The target is a PilZ domain-containing protein from a Bacillota bacterium.

Target sequence: MEKRRFTRVPFRIETEITAGELKFKGEVKDLSLRGMCILTEHLLEIGTPVDILLSLTGKQSNLVIMLQGKVIRKDAESIAVYFDTVELDSFIHLKNIVAYNSTDPEKIMAEYIQGLAEIS

Starting binder sequence: QPPLPLKGGKVKMDDVTKFAKEVQKSPDEEKALERMYKDYLDGKMSEHQRAALAVLINLFAAQ

Folding the sequences together gives this model.
């Protein structure tokens, strides 16, 4: 059985993570339309619900990305999160970031739609 | 049609997935999107469904 992956782009920015009463910072390592990998010393357990905040300030941008997701993998220095709920404006910003950091954004958008349709 | 203007709306990715599956099952993607948009205009969609449709239409417009 072939596993489909959503294209991830390199994207380095500070993020704030909230898991229940725990609030901490990490650094996004890479990003897709489906999820992100976050460098952090707080290696949350798989299945943990998280709120994620990205602020893109100081570079001609006052963009805020707010989303909710779940930890799907933990590694030695990072966690991977899949998105469950995204603010609409945040999704548009997320799409633009992924598109701007890719060489073929039309293929990424088509791939994403196809990937969503293949999820059981 | 331009993307739906939903301020502060939350998008459940499960809803986007359901719409994406419906479009991919259709032999005519444009017709499937038009039917979904007609349902929106007819008031047949919840707030979550409208937000998910806005995401999907935005993705297709970027192609």
């Amino acid at each position: 059985m072939e596993k489909r992956r959503f294209t991830r782009v390199p994207f380095r920015i500070e993020t704030e993570i909230t898991a229940g009463e725990l609030k901490f910072k990490g650094e996004v390592k890479d990003l897709s339309l489906r999820g992100m990998c976050i460098l952090t010393e707080h290696l949350l357990e798989i299945g943990t619900p998280v709120d994620i905040l990205l602020s893109l300030t100081g570079k001609q941008s006052n963009l805020v990305i707010m989303l909710q997701g779940k930890v799907i993998r933990k590694d030695a220095e990072s966690i991977a999160v899949y998105f469950d709920t995204v603010e609409l404006d945040s999704f548009i910003h997320l799409k633009n970031i992924v598109a701007y950091n890719s060489t073929d954004p039309e293929k990424i958008m088509a791939e994403y739609i196809q990937g969503l349709a293949e999820i059981s | 049609q331009p993307p739906l203007p939903l301020k502060g709306g939350k998008v459940k990715m499960d809803d986007v997935t359901k719409f994406a599956k419906e479009v991919q099952k259709s032999p005519d993607e444009e017709k499937a999107l038009e039917r979904m948009y007609k349902d929106y205009l007819d008031g047949k969609m919840s707030e979550h469904q409208r937000a998910a449709l806005a995401v999907l239409i935005n993705l297709f417009a970027a192609q």

All structures and binding effects described here are computed rather than measured.

Are the binder replacements Gln24Thr, Asn58Tyr and Gln63Met likely to make it stickier toward the target?

Prediction: No, likely less sticky, so the starting sequence remains the working design. There, Gln24 rests against target Ala117, Asn58 hydrogen-bonds to target Lys95, and Gln63 grazes the surface. Losing that hydrogen bond may matter, but the variant has no reliable modelled placement, and no single replacement can be blamed.

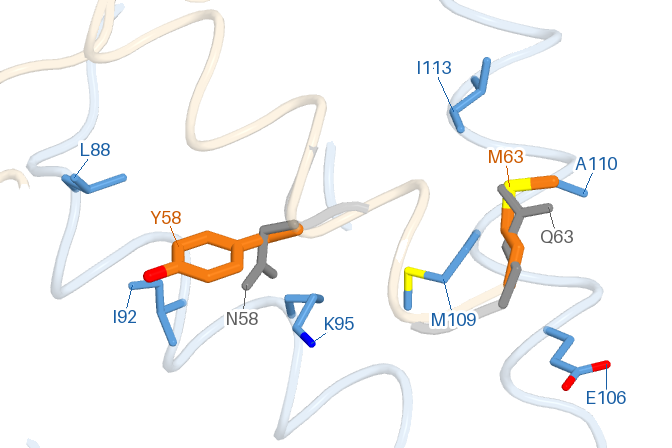
Asn58Tyr and Gln63Met near target Lys95 and Ala110, with old side chains gray, new ones orange and target residues blue. Dashes in these pictures mark polar contacts in a single prediction; the discussion ignores those that don't recur across predictions.

How would Thr17Trp, Gln24Glu and Val55Ile change the binder's predicted engagement with the target?

Prediction: They weaken it and are dropped. Originally, Thr17 brushes target Leu116 and Ile119, Gln24 meets target Ala117, and Val55 sits against target Phe91. Added bulk or charge could disturb these nonpolar contacts, though the variant's position is too uncertain to tell.

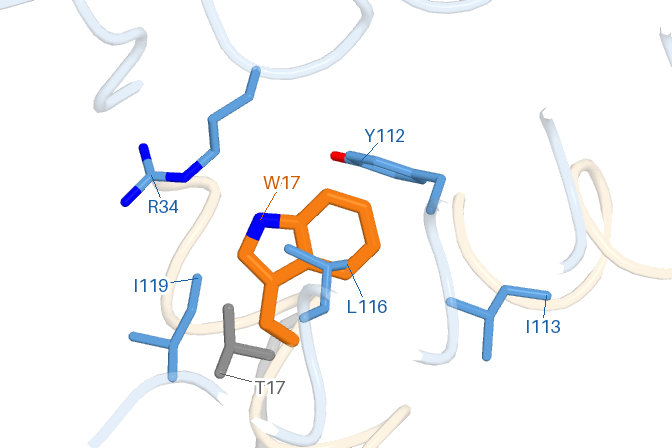
Thr17Trp, overlaid on the earlier pose, near target Leu116 and Ile119.

In which direction does Val55Arg shift predicted affinity?

Prediction: Sharply downward, so Val55 stays. This residue in the binder's third helix lies against target Phe91, and with arginine no dependable arrangement emerges. A charged group is probably costly to bury on this greasy patch.

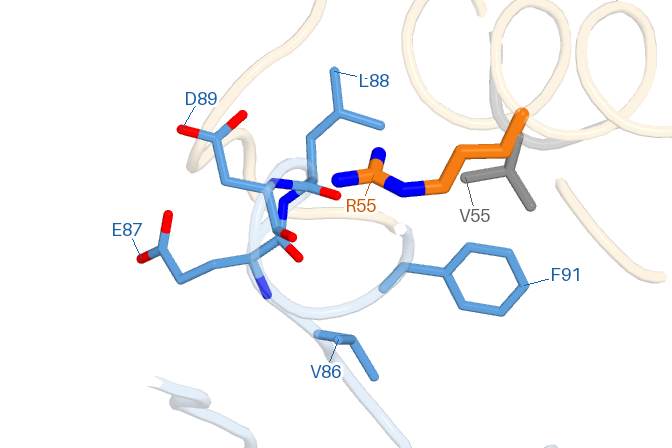
Val55Arg, overlaid on the earlier pose, near target Leu88 and Phe91.

Is the Val11Leu variant expected to be worse at binding than the working design?

Prediction: No, it is about equivalent and is not adopted. This binder strand residue keeps its backbone hydrogen bond to target Val86, while the longer side chain trades target Leu88 for Phe91. One hydrophobic contact apparently substitutes for another.

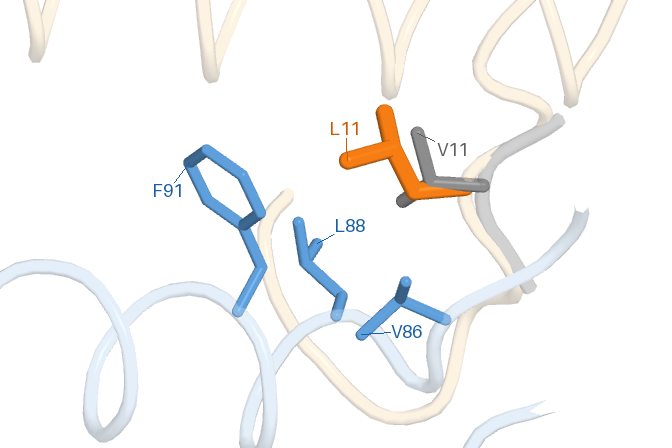
Val11Leu with target Val86, Leu88 and Phe91.

Is Leu59Tyr a predicted gain, a loss or neutral for binding?

Prediction: A large loss, and it is discarded. Leu59, in the binder's third helix, nestles among target Phe91, Lys95, Tyr112 and Ile113. The variant cannot be placed with confidence, which suggests that this space is too tight for a rigid ring with a polar tip.

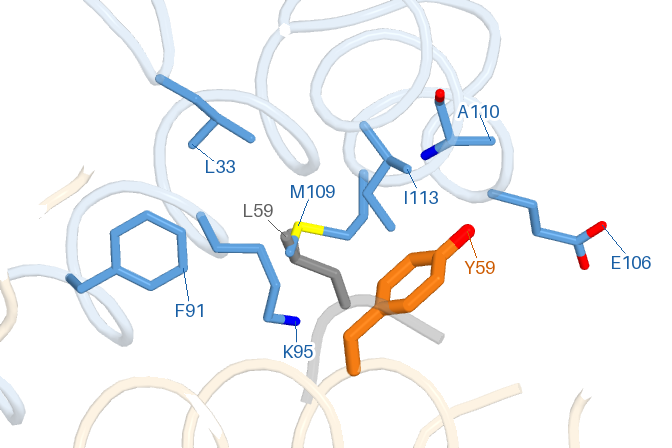
Leu59Tyr near target Phe91, Lys95 and Ile113.

Do Gly9Asp, Lys12Pro and Ala20Leu bring about stronger predicted binding?

Prediction: No, binding weakens, and the working design stands. Gly9 forms a backbone hydrogen bond with target Leu88, Lys12 skims target Asp84 and Thr85, and Ala20 lies close to the target helix carrying Ile113. The variant's contacts are uncertain. Proline could distort the binder's strand, but losing glycine's flexibility or enlarging Ala20 could also be responsible.

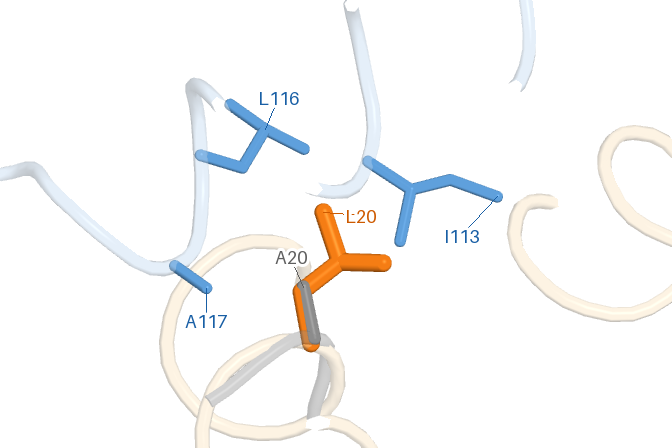
Ala20Leu, overlaid on the earlier pose, near target Ile113, Leu116 and Ala117.

Is Phe60Tyr likely to make the binder stickier?

Prediction: Yes, likely stickier, and this becomes the working design. Either ring, on the binder's third helix, leans on target Ile113. Binder Gln63 gains contact with target Ala110, while binder Val16 loses target Leu116. These changes do not clearly explain the benefit of the added hydroxyl.

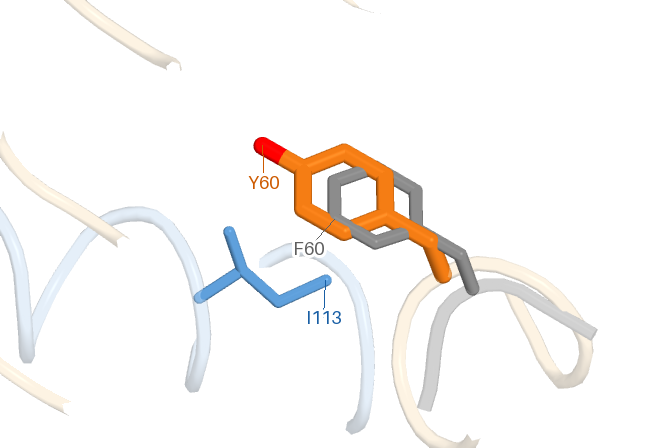
Phe60Tyr beside target Ile113.

How would Ala20Phe change modelled engagement with the target?

Prediction: It weakens engagement greatly, so Ala20 stays. Alanine, in the binder's first helix, only grazes the target, whereas phenylalanine presses on target Ile113 and Ala117. However, binder Lys21 loses its contact with target Ala117 and its hydrogen bond to the backbone of target Ile119. The ring may act as a wedge, gaining local contact at its neighbor's expense.

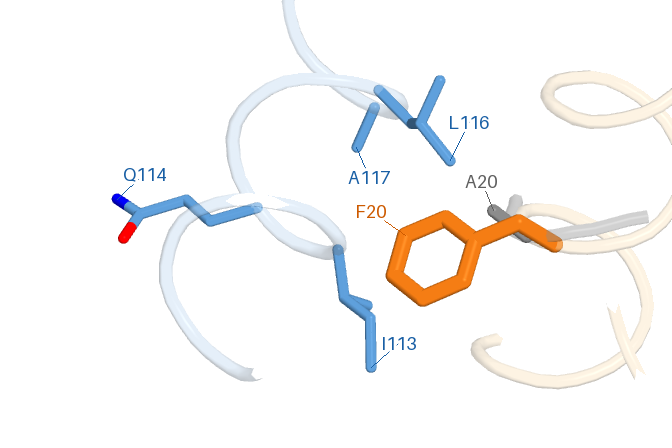
Ala20Phe with target Ile113, Leu116 and Ala117.

Which way does Leu59Val move predicted affinity?

Prediction: Upward, and Val59 joins Tyr60 in the working design. Valine keeps leucine's contacts with target Phe91, Tyr112 and Ile113 and adds Met109. Binder Met13, Val16 and Gln24 also pick up target Phe83, Leu116 and Ile113, respectively. A smaller hydrophobic side chain may let the surfaces settle closer, consistent with the poor result for tyrosine here.

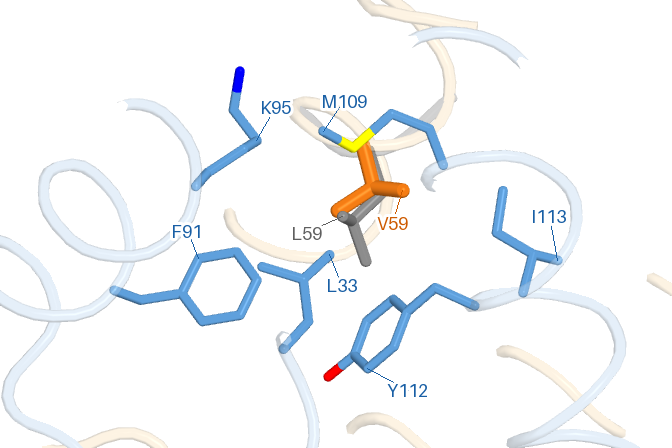
Leu59Val among target Phe91, Met109, Tyr112 and Ile113.

Is the variant with Gly9Phe, Lys12Ile and Ala62Leu expected to bind worse than the working design?

Prediction: Yes, far worse, and it is set aside. Beforehand, Gly9 bonds to the backbone of target Leu88, while Lys12 and Ala62 make only glancing contact. No trustworthy placement results. Both variants that replace Gly9 fare poorly, hinting that the loop needs glycine, although each carries other changes.

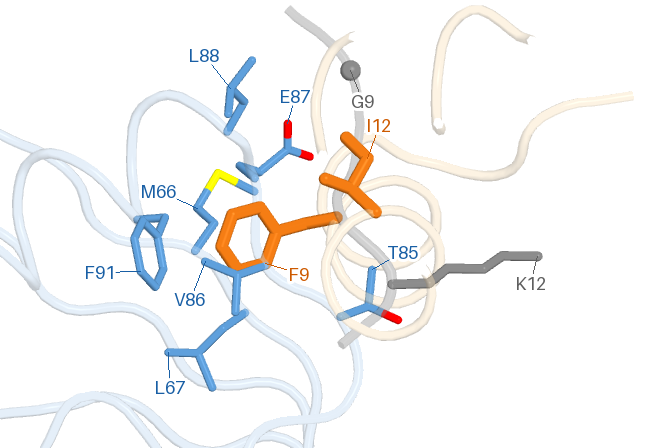
Gly9Phe and Lys12Ile, overlaid on the earlier pose, near target Thr85, Glu87 and Leu88.

Do Leu6Ala, Thr17Val and Val55Phe amount to a predicted gain, a loss or a neutral change?

Prediction: Roughly neutral, and they are not carried forward. Phe55 extends valine's contact with target Phe91 to Val86 and Leu88, and Val17 settles against target Ile119. Meanwhile, Ala6 gives up leucine's light touch on the target, and binder Gly9 and Val11 lose their hold on target Leu88. The gains and losses seem to cancel.

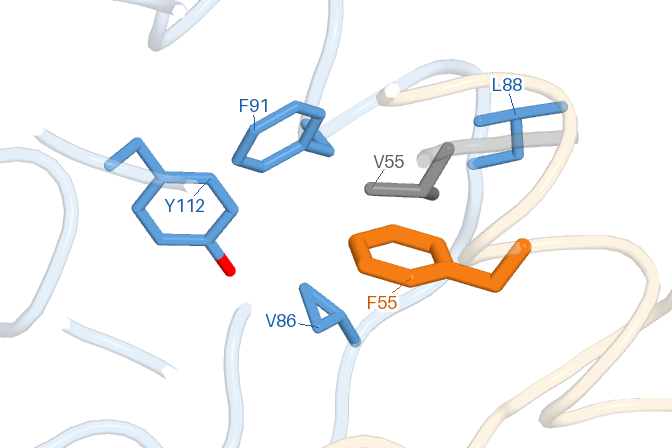
Val55Phe with target Val86, Leu88 and Phe91.

Does Val55Arg bring about stronger predicted binding now that Val59 and Tyr60 are present?

Prediction: No, binding again weakens severely, and valine is retained. Its contact with target Phe91 gives way to an uncertain arrangement. Since a variant containing Phe55 is tolerated, charge is a likelier problem than size alone.

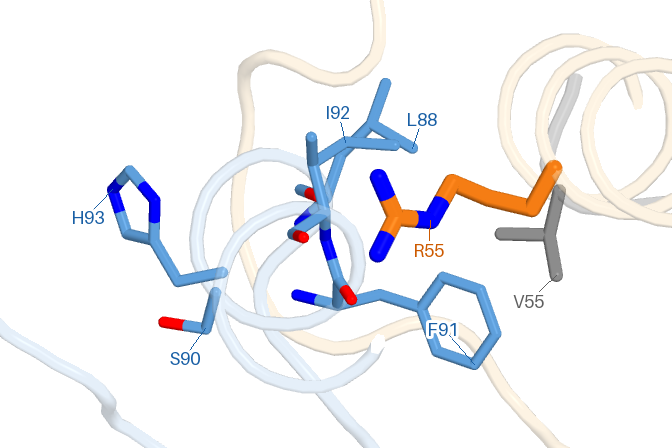
Val55Arg, overlaid on the earlier pose, near target Leu88, Phe91 and Ile92.

Are Lys10Ser, Val11Ile and Asn58Tyr likely to make the binder stickier?

Prediction: No, likely much less sticky, so none is kept. In the working design, Lys10 lies against target Thr85, Val11 meets target Val86 and Leu88, and Asn58 touches target Ile92 and hydrogen-bonds to Lys95. The variant has no clear placement. Tyr58 has now appeared in two unfavorable variants, but never alone.

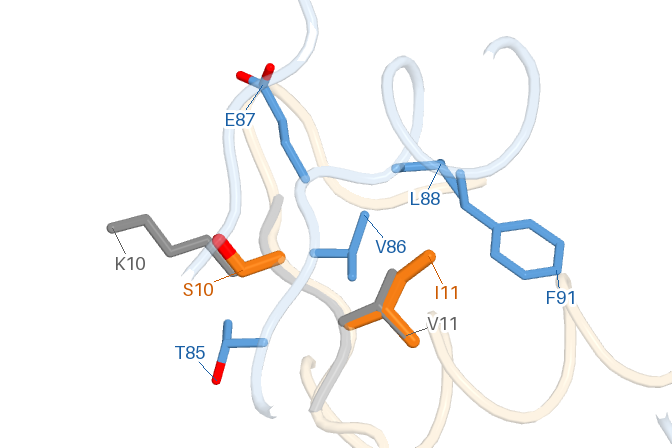
Lys10Ser and Val11Ile near target Thr85, Val86 and Leu88.

How would Ala20Phe affect predicted engagement with Val59 in place?

Prediction: It again weakens engagement greatly and is rejected. Ala20 now rests directly on target Leu116, and with phenylalanine the binder finds no convincing position. The helices probably approach too closely here to admit a ring.

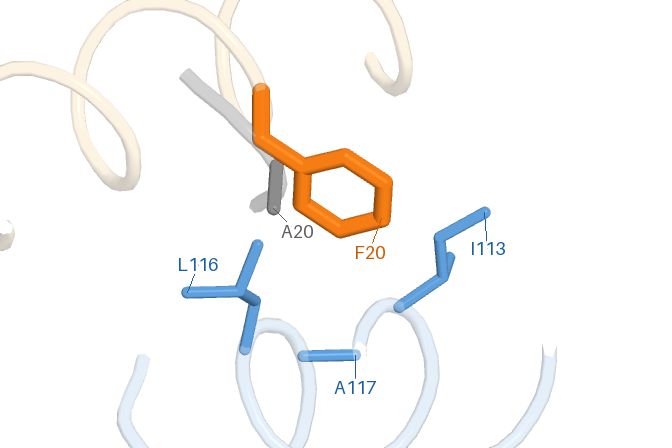
Ala20Phe near target Ile113, Leu116 and Ala117.

In which direction do Ala51Val, Val55Pro and Ala62Ser shift predicted affinity?

Prediction: Steeply downward, leaving the working design unchanged. Ala51 and Ala62 only brush the target, while Val55 contacts target Phe91. The new contacts are uncertain. Proline lacks the backbone hydrogen a helix needs, so it is a plausible but unproven cause.

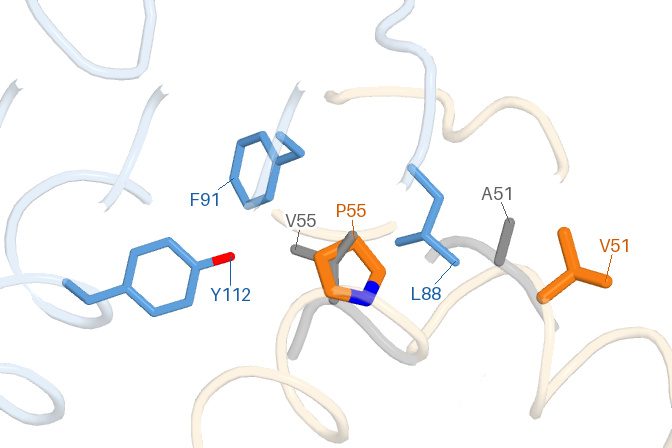
Ala51Val and Val55Pro near target Leu88 and Phe91.

Is the variant with Val11Leu, Met13Val and Thr17Ala expected to bind worse than the working design?

Prediction: No, it is better, and all three are kept. Leu11 again trades target Leu88 for Phe91, and Val13 trades target Phe83 for Leu116. Both preserve their backbone hydrogen bonds. Ala17 sits against target Leu116, which threonine only grazed. The binder's loop gains contact with target Ile92 and a hydrogen bond to target Asp89, though binder Asn58 loses its bond to target Lys95. Val11Leu alone was neutral earlier, so the smaller helix residues may help, but the credit cannot be divided.

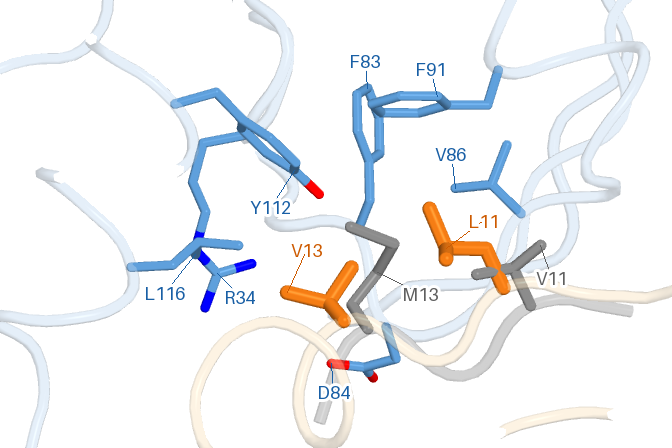
Val11Leu and Met13Val with target Asp84, Val86, Phe91 and Leu116.

This variant is the best overall, combining Val11Leu, Met13Val, Thr17Ala, Leu59Val and Phe60Tyr. It is predicted to bind far better than the starting design, with a confidently modelled interface.

Final binder sequence: QPPLPLKGGKLKVDDVAKFAKEVQKSPDEEKALERMYKDYLDGKMSEHQRAALAVLINVYAAQ

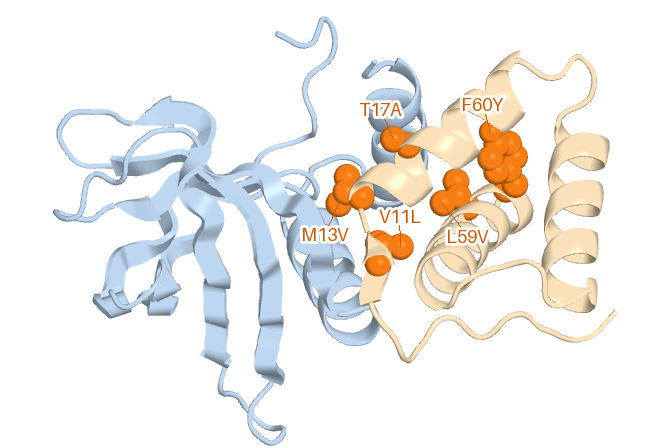
The final complex, with the target pale blue, the binder pale orange and side chains that differ from the start as orange spheres.

The predictions favor a binder that pairs backbone to backbone with the target's strand and the start of the following helix. Binder Gly9, Leu11 and Val13 hydrogen-bond to target Leu88, Val86 and Asp84, respectively.

Around this anchor, they favor hydrophobic side chains that fit without crowding. Target Phe91 takes valine or leucine at binder position 11 and a nonpolar residue at 55. Target Met109 and Ile113 suit a compact valine at 59. The target helix bearing Leu116 and Ala117 suits small residues, namely binder Val13, Val16, Ala17 and Ala20. Tyrosine is preferred to phenylalanine at 60, for reasons the contacts leave unclear.

The clearest things to avoid are arginine at binder position 55, phenylalanine at 20 and tyrosine at 59. Replacing Gly9, putting tyrosine at 58 and introducing proline at 12 or 55 also look unfavorable, though that evidence comes only from combined replacements.